The target was a DUF5071 domain-containing protein from Anoxybacillus: MELSEVKRLMKNLSWNMPQEVQLSAIRELTTIDDEYTPLLIQDTEKHCWENAVKVLNKIGYPRNRLAIPCLIELMQDMNWPGVPTAIEILKSIDKSVIVPHIEASLIKAAEDDDRMWIGGIQRLIDILQISESDFHDKEVYKLLKLSDW

The starting antibody Fv (heavy chain H: and light chain L:, each numbered sequentially, with target residues unprefixed) was: VH: EVQLVESGGGLVQPGGSLRLSCAASGFTLSFYDMNWVRQAPGKGLEWVGEIEMLVFGSTTHYAESVKGRFTISRDDSKNSLYLQMNSLKTEDTAVYYCARLGPYVSLNREKPQDKQPWGQGTTVTVSS VL: DIVMTQTPLSLSVTPGQPASISCKSSQSHPLALHIPYLNWVLQKPGQSPQRLIYEGSNRDSGVPDRFSGSGSGTDFTLKISRVEAEDVGVYYCMQGVEFPTFGQGTKLEIK

Predicted complex (target, then binder):
């Protein structure tokens, strides 16, 4: 499927579209090349994200591996569309795959002083049962303290 | 404030070696992909190579023109980046910069922009 | 490898007049087409490079609003609505897919 068709179908993920149009888009987008999977979130708006994450869930791991950073970015606000399904996806993937991406996101959240995102990452870590010993860099683990209010 | 300061440039003969240093302050160097970029006299910017952030294994990548001759390393205890240059050629004559150039993609439009500091540069002259 | 081609390579502009610089990438990875890893970098005389525009169109902190970036896909443009004496220098487009690649540079001078 060519990129222009992928972008056309992504517009149909909007919750403002008729339900039949949304369901058809979800079904068709499960066939996209792995390289396009981050676009489902990065090149769309909030009103598409619940359906975008559903596409990623239907695609499954390892095909959705390139979208893992995007799923962790949704933890910036736990009320954002698609968050519950994003957590389900991340929970189904082996810790050894997820941890480096959590570390990279935590570095970014700290640089941005995004305490809500750090808090969301802390909740994700708790759900995934990730501990300090799982981290590759203990200095990154210390960044979780920045969520203390 | 985030800052990068290069040092170690100088005059060296063809076939010689030189080691450049880049000291970082205001941020933890190992948290980011770090790059060396050079600029020959009167010429444009040329990417030399990178070292990836520690959490992804600190893998190095090099431009074809320097592969096999240049080595990038990082000393996390000194928060410093290094460029070891061996088998130097006259075409390696340039100002060498260290820089944080990694891409940034964010879903939150209201976040502060990421910083991409450049050092002041250090001059390497390879001449007989 | 991705090749970034800038045009023109040199501009001579009367103060107060507009300037426009084009940057074209040789067909690249699909993420490069979507994710605008395209930055514009200015090197003023005697200084190190500094970022002006990130992600195709976003001005860095402290960059005057007379600078604007636009474009998508493989074609990008930097515009200066009214050139001032302080804008003199060499402008580079840069993409960061896989590894950073710079255009040849466009030298901006005042007539």
């Amino acid at each position: 499927m060519e990129l222009s068709e992928v972008k056309r179908l992504m517009k149909n993920l909007s919750w403002n579209m008729p339900q039949e149009v949304q369901l058809s888009a979800i079904r068709e987008l499960t066939t996209i090349d792995d390289e396009y999977t981050p676009l489902l979130i990065q090149d769309t708006e909030k009103h598409c994200w619940e359906n975008a994450v559903k596409v990623l869930n239907k695609i499954g791991y390892p095909r959705n591996r390139l979208a893992i950073p995007c799923l962790i970015e949704l933890m910036q606000d736990m009320n954002w569309p698609g968050v519950p399904t994003a957590i389900e996806i991340l929970k189904s993937i082996d810790k050894s795959v997820i941890v480096p991406h959590i570390e990279a996101s935590l570095i970014k959240a700290a640089e941005d002083d995004d305490r809500m995102w750090i808090g969301g990452i802390q909740r994700l870590i708790d759900i995934l049962q990730i501990s300090e010993s799982d981290f590759h860099d203990k200095e990154v683990y210390k960044l979780l303290k920045l969520s203390d209010w | 404030e985030v800052q990068l300061v290069e040092s170690g440039g100088g005059l060296v003969q063809p076939g010689g070696s030189l080691r450049l240093s880049c000291a970082a302050s205001g941020f933890t160097l190992s948290f980011y992909d770090m790059n060396w970029v050079r600029q020959a006299p009167g010429k444009g910017l040329e990417w030399v190579g990178e070292i990836e952030m520690l959490v992804f294994g600190s893998t190095t990548h090099y431009a074809e023109s320097v592969k096999g001759r240049f080595t990038i390393s990082r000393d996390d205890s000194k928060n410093s980046l290094y460029l070891q240059m061996n088998s130097l050629k006259t075409e390696d004559t340039a100002v060498y910069y260290c820089a944080r150039l990694g891409p940034y993609v964010s879903l939150n439009r209201e976040k502060p922009q990421d910083k991409q500091p450049w050092g002041q540069g250090t001059t390497v002259t390879v001449s007989s | 490898d991705i090749v970034m081609t800038q045009t023109p390579l040199s501009l001579s502009v009367t103060p107060g007049q507009p300037a426009s610089i084009s940057c074209k990438s040789s067909q690249s990875h699909p993420l490069a087409l979507h994710i605008p890893y395209l930055n514009w970098v200015l090197q003023k005389p005697g200084q190190s490079p500094q970022r002006l525009i990130y992600e195709g169109s976003n001005r860095d902190s402290g960059v005057p609003d007379r600078f604007s970036g636009s474009g998508s896909g493989t074609d990008f443009t930097l515009k200066i609505s009214r050139v001032e004496a302080e804008d003199v220098g060499v402008y580079y487009c840069m993409q960061g897919v896989e590894f950073p690649t710079f255009g040849q540079g466009t030298k901006l001078e005042i007539k």

All structures here, and the effects on binding read from them, were computed rather than measured.

Given H:L107I, the first mutant was expected to far surpass the starting sequence in binding the target. The leucine, in CDR-H3, had rested against I41, W49 and E73. Isoleucine kept those partners, reached Q42, L74 and W80, and made a backbone hydrogen bond to E73. Its neighbours H:S106 and H:N108 gained hydrogen bonds to E73 and Q76, although H:Y104 lost one to D112. Moving the branch closer to the backbone probably seated the loop better in this largely hydrophobic patch. This mutant became the parent sequence.

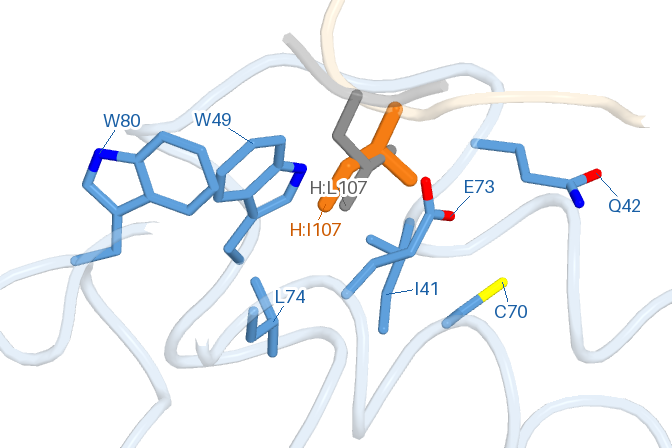
H:L107I, with the old side chain gray, the new one orange, and target residues including I41, W49, E73 and L74 blue. Here and below, any dashes link polar atoms that lie close in one sampled model; some don't hold up in repeat predictions, and the text doesn't count them.

Relative to the parent sequence, H:K111R/L:L31R made the Fv a far poorer predicted binder. H:K111 in CDR-H3 had formed salt bridges with D112 and D114 and leaned on W117, while L:L31 in CDR-L1 had only grazed E35, L39 and Q42. Arginine looks plausible near acidic residues, but the mutant could not be placed reliably on the target, so the contacts could not say which mutation did the harm.

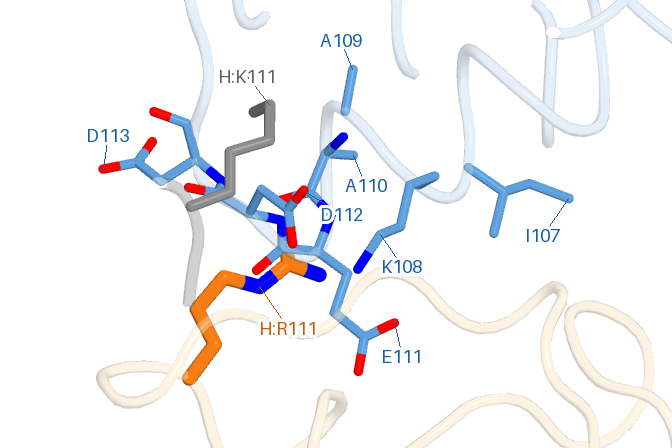
H:K111R laid onto the parent's pose, near target E111, D112 and D113.

Introducing H:F31Y gave no real shift in predicted binding. This CDR-H1 phenylalanine had lain against I107, E139 and V140, and tyrosine retained the two hydrophobic partners. The ring seemed to do the work, with the hydroxyl adding nothing evident, and the parent sequence was kept.

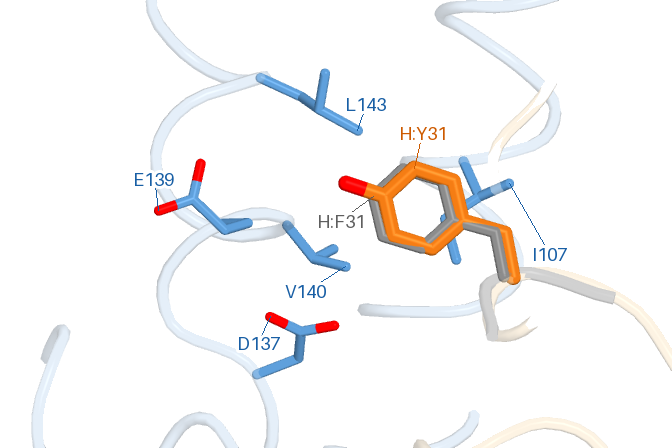
H:F31Y with target I107, E139 and V140.

In CDR-L1, L:P30I was predicted to be affinity-neutral. The proline had touched E35 and Y36, whereas isoleucine found no lasting partner, suggesting that these contacts contributed little. The mutation was not carried forward.

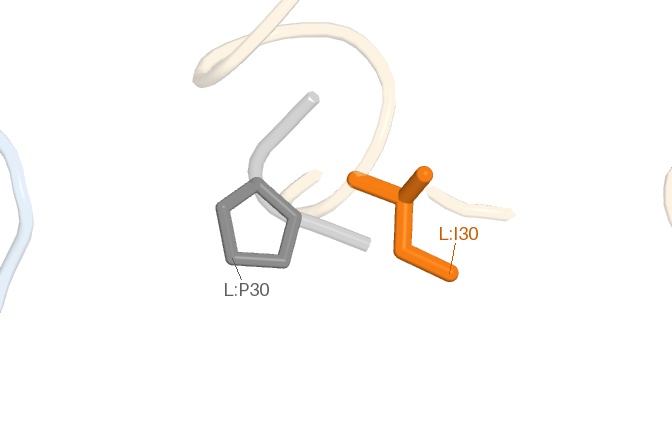
L:P30I, with the parent laid onto the mutant's pose and no target residue near enough to draw.

Modeling suggested that, with H:Y104N/H:R109V, the Fv lost much of its affinity. In the parent's CDR-H3, H:Y104 had hydrogen-bonded to E73 and lain against K108, and H:R109 had paired with E45. The mutant gave up an aromatic ring and a positive charge together, and with no trustworthy complex to inspect, the cause remained open. It was dropped.

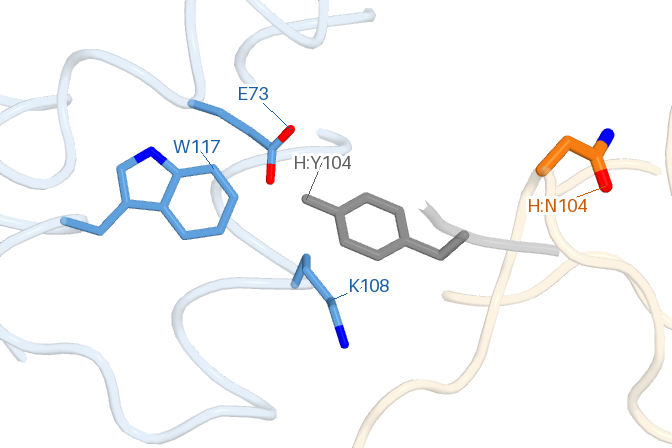
H:Y104N laid onto the parent's pose, with target E73, K108 and W117.

The predicted interaction between the target and the H:M53I/H:V105N mutant suffered badly. H:M53 in CDR-H2 had contacted A104, and H:V105 in CDR-H3 had contacted Q42. Branching at the first site or polarity at the second might have spoiled the fit, but no dependable binding mode emerged to support either idea. The parent sequence stood.

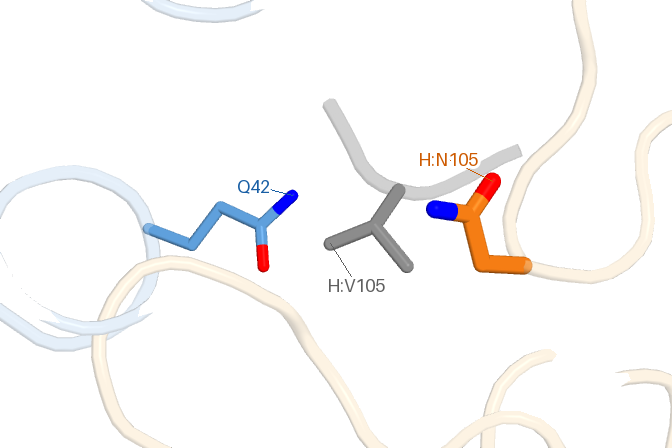
H:V105N laid onto the parent's pose, beside target Q42.

Given H:R109K/H:D114P, both in CDR-H3, the mutant was expected to surpass the parent sequence in binding. Two salt bridges disappeared: H:K109 merely brushed Q42 where arginine had paired with E45, and H:P114 could not pair with K108 as aspartate had. However, H:D114 had also sat close to the like charges of E111 and D112, and proline instead packed against E111. H:Y104 regained its hydrogen bond to D112. Less repulsion and a stiffer loop may have outweighed the losses, though neither mutation was tested alone. Both were carried forward.

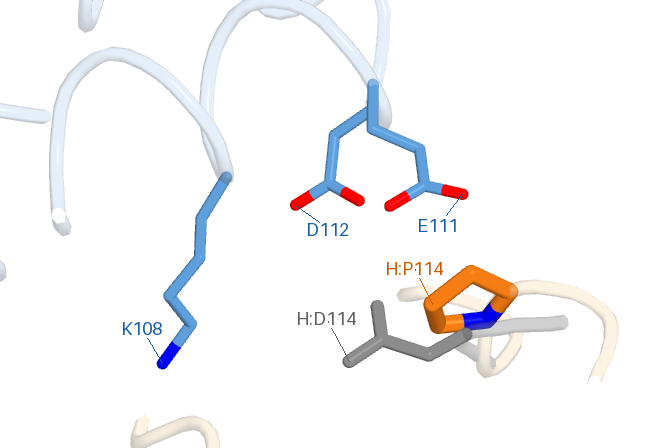
H:D114P with target K108, E111 and D112.

Relative to this new parent sequence, H:Y104A made the Fv a roughly equivalent binder in the prediction. Alanine lost both the packing against K108 and the hydrogen bond to D112, while L:H29 picked up a hydrogen bond to E35. The tyrosine therefore appeared dispensable in this background, well engaged as it looked, but it stayed in the parent sequence.

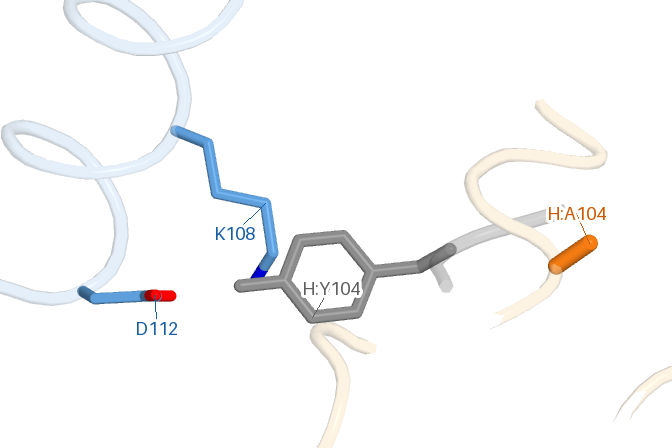
H:Y104A with target K108 and D112.

Introducing H:F56G brought a steep decline in predicted binding. The CDR-H2 ring had covered P100, H101 and A104, and glycine held none of them. The hydrogen bond from H:S106 to E73 also vanished. Lost burial against the helix was the likeliest cause, perhaps compounded by a more flexible loop. The phenylalanine was retained.

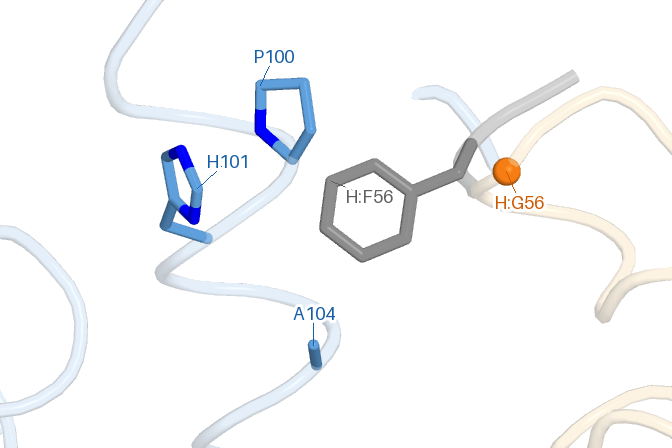
H:F56G with target P100, H101 and A104.

In CDR-L1, L:P36L was predicted to be affinity-enhancing. Proline had made no consistent contact, whereas leucine reached Q42 and D43. L:L31 also settled against Y36 and L39, and H:N108 against W80, although a few heavy-chain contacts slipped, including the hydrogen bond from H:Y104 to D112. The longer side chain probably filled unused space, and removing proline may have let the loop adjust. This mutant became the parent sequence.

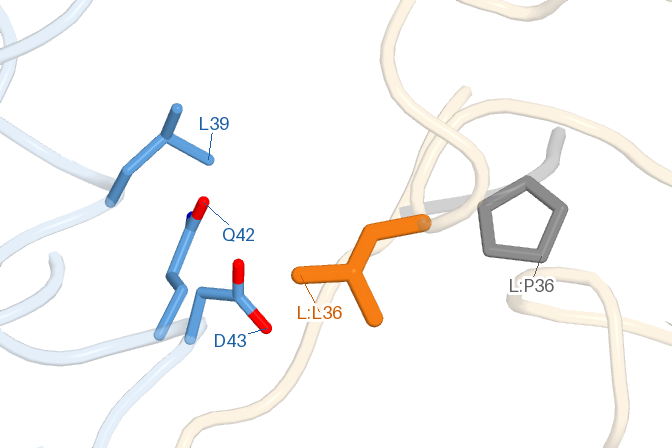
L:P36L with target L39, Q42 and D43.

Modeling suggested that, with H:Y32E/H:I107L, the Fv lost a great deal of affinity. H:Y32 in CDR-H1 had packed against I107 and E111 of the target and hydrogen-bonded to the latter; glutamate replaced all that with a negative charge beside E111. Leucine at H:107 lost Q42, C70 and the backbone hydrogen bond to E73, and H:N108 let go of Q76 and W80. The first mutant had already shown the preference for isoleucine, and repulsion plausibly added to the cost. Neither mutation was kept.

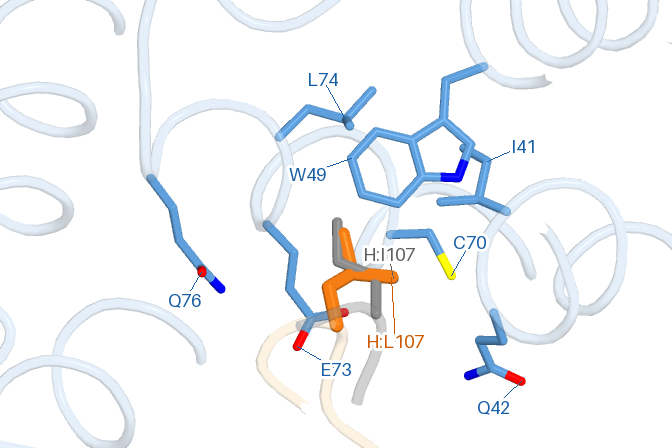
H:I107L with target residues including I41, Q42, W49, C70 and E73.

The modeled interaction between the target and the H:V105S/L:Y37E mutant suffered. Both original residues had engaged Q42, H:V105 by packing and L:Y37, from CDR-L1, by a hydrogen bond. Serine only skimmed the surface, glutamate made no stable contact, and L:L31 and L:H34 lost some packing. A looser hold around Q42 was a reasonable explanation, though the two effects could not be separated. The parent sequence was unchanged.

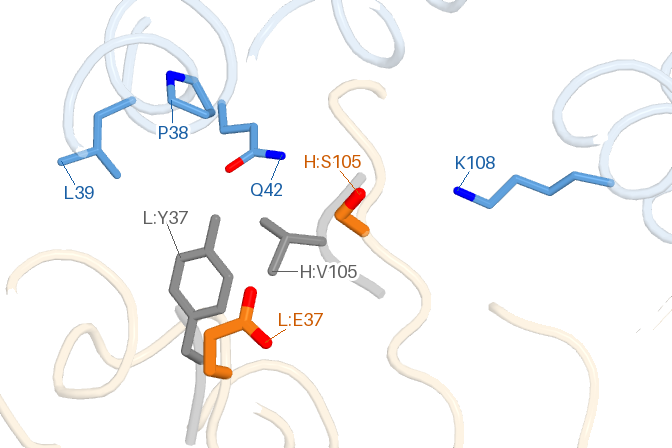
H:V105S/L:Y37E with target P38, L39, Q42 and K108.

Given H:M53F/L:L36T, the mutant was expected to fall far short of the parent sequence in binding. H:F53 kept methionine's contact with A104 and added target I107, but H:F56 lost A104, as though one ring had displaced the other. Meanwhile L:T36 gave up the leucine's contacts with Q42 and D43. Either change could have been responsible, and both were set aside.

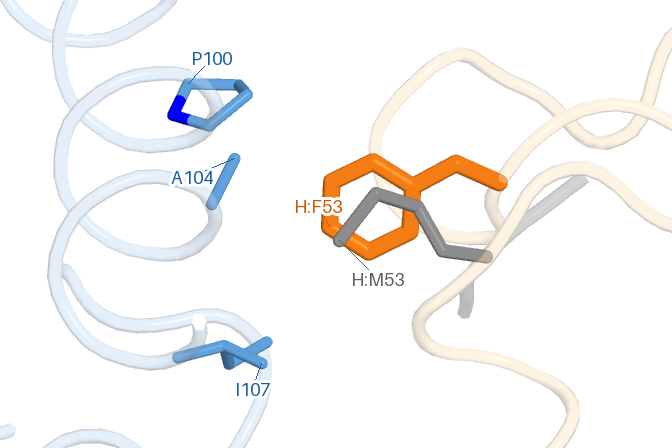
H:M53F with target P100, A104 and I107.

Relative to the parent sequence, H:F31W/H:R100Y left the Fv a comparable predicted binder. Tryptophan preserved the contacts of H:F31 and added L143 and a hydrogen bond to D137. In CDR-H3, H:Y100 lost the arginine's salt bridge to E111, and the hydrogen bond from H:Y32 to E111 went too. Gains and losses may have cancelled, or both may have been small. The pair was not adopted.

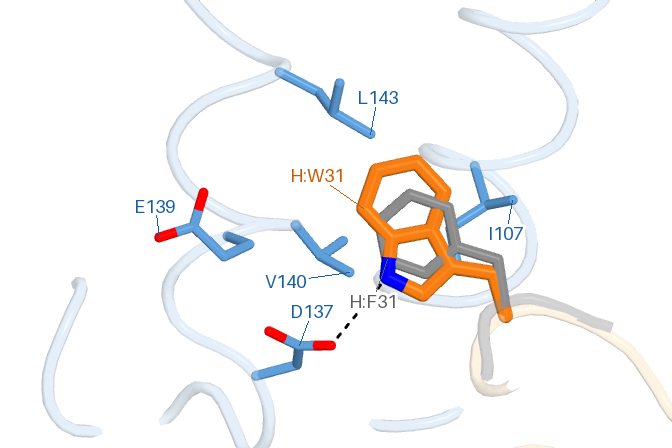
H:F31W with target I107, D137, E139, V140 and L143.

The best design overall, predicted to bind far better than the start and with a confidently modeled interface, carried H:L107I/H:R109K/H:D114P/L:P36L: VH: EVQLVESGGGLVQPGGSLRLSCAASGFTLSFYDMNWVRQAPGKGLEWVGEIEMLVFGSTTHYAESVKGRFTISRDDSKNSLYLQMNSLKTEDTAVYYCARLGPYVSINKEKPQPKQPWGQGTTVTVSS VL: DIVMTQTPLSLSVTPGQPASISCKSSQSHPLALHILYLNWVLQKPGQSPQRLIYEGSNRDSGVPDRFSGSGSGTDFTLKISRVEAEDVGVYYCMQGVEFPTFGQGTKLEIK

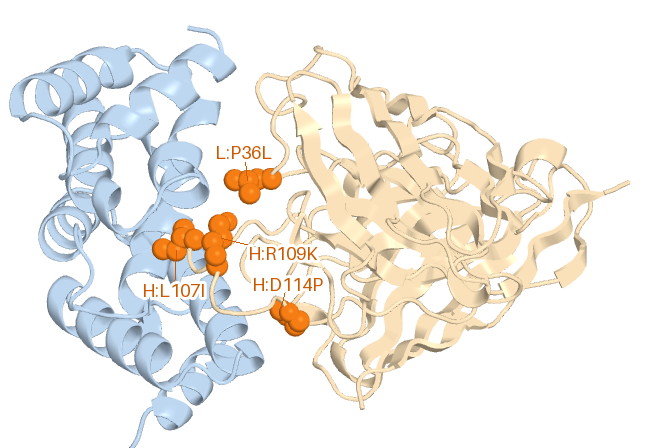
The final complex, with the target pale blue, the Fv pale orange and the side chains that differ from the start as orange spheres.

The predictions favored well-fitted hydrophobic side chains at three positions: isoleucine rather than leucine at H:107, against I41, W49, E73 and L74; a ring at H:56, over P100, H101 and A104; and leucine at L:36, against Q42 and D43. Less directly, the double mutants supported keeping H:M53, keeping H:V105 and L:Y37 around Q42, and meeting the acidic E111, D112 and D114 with H:Y32, H:K111 and an uncharged H:P114, the last accompanied by H:K109. There was more latitude at H:104 and L:30, and among aromatics at H:31. The changes to avoid, on this evidence, were placing negative charge near E111, removing or crowding the H:F56 ring, and swapping the hydrophobic side chains around Q42 for small polar ones.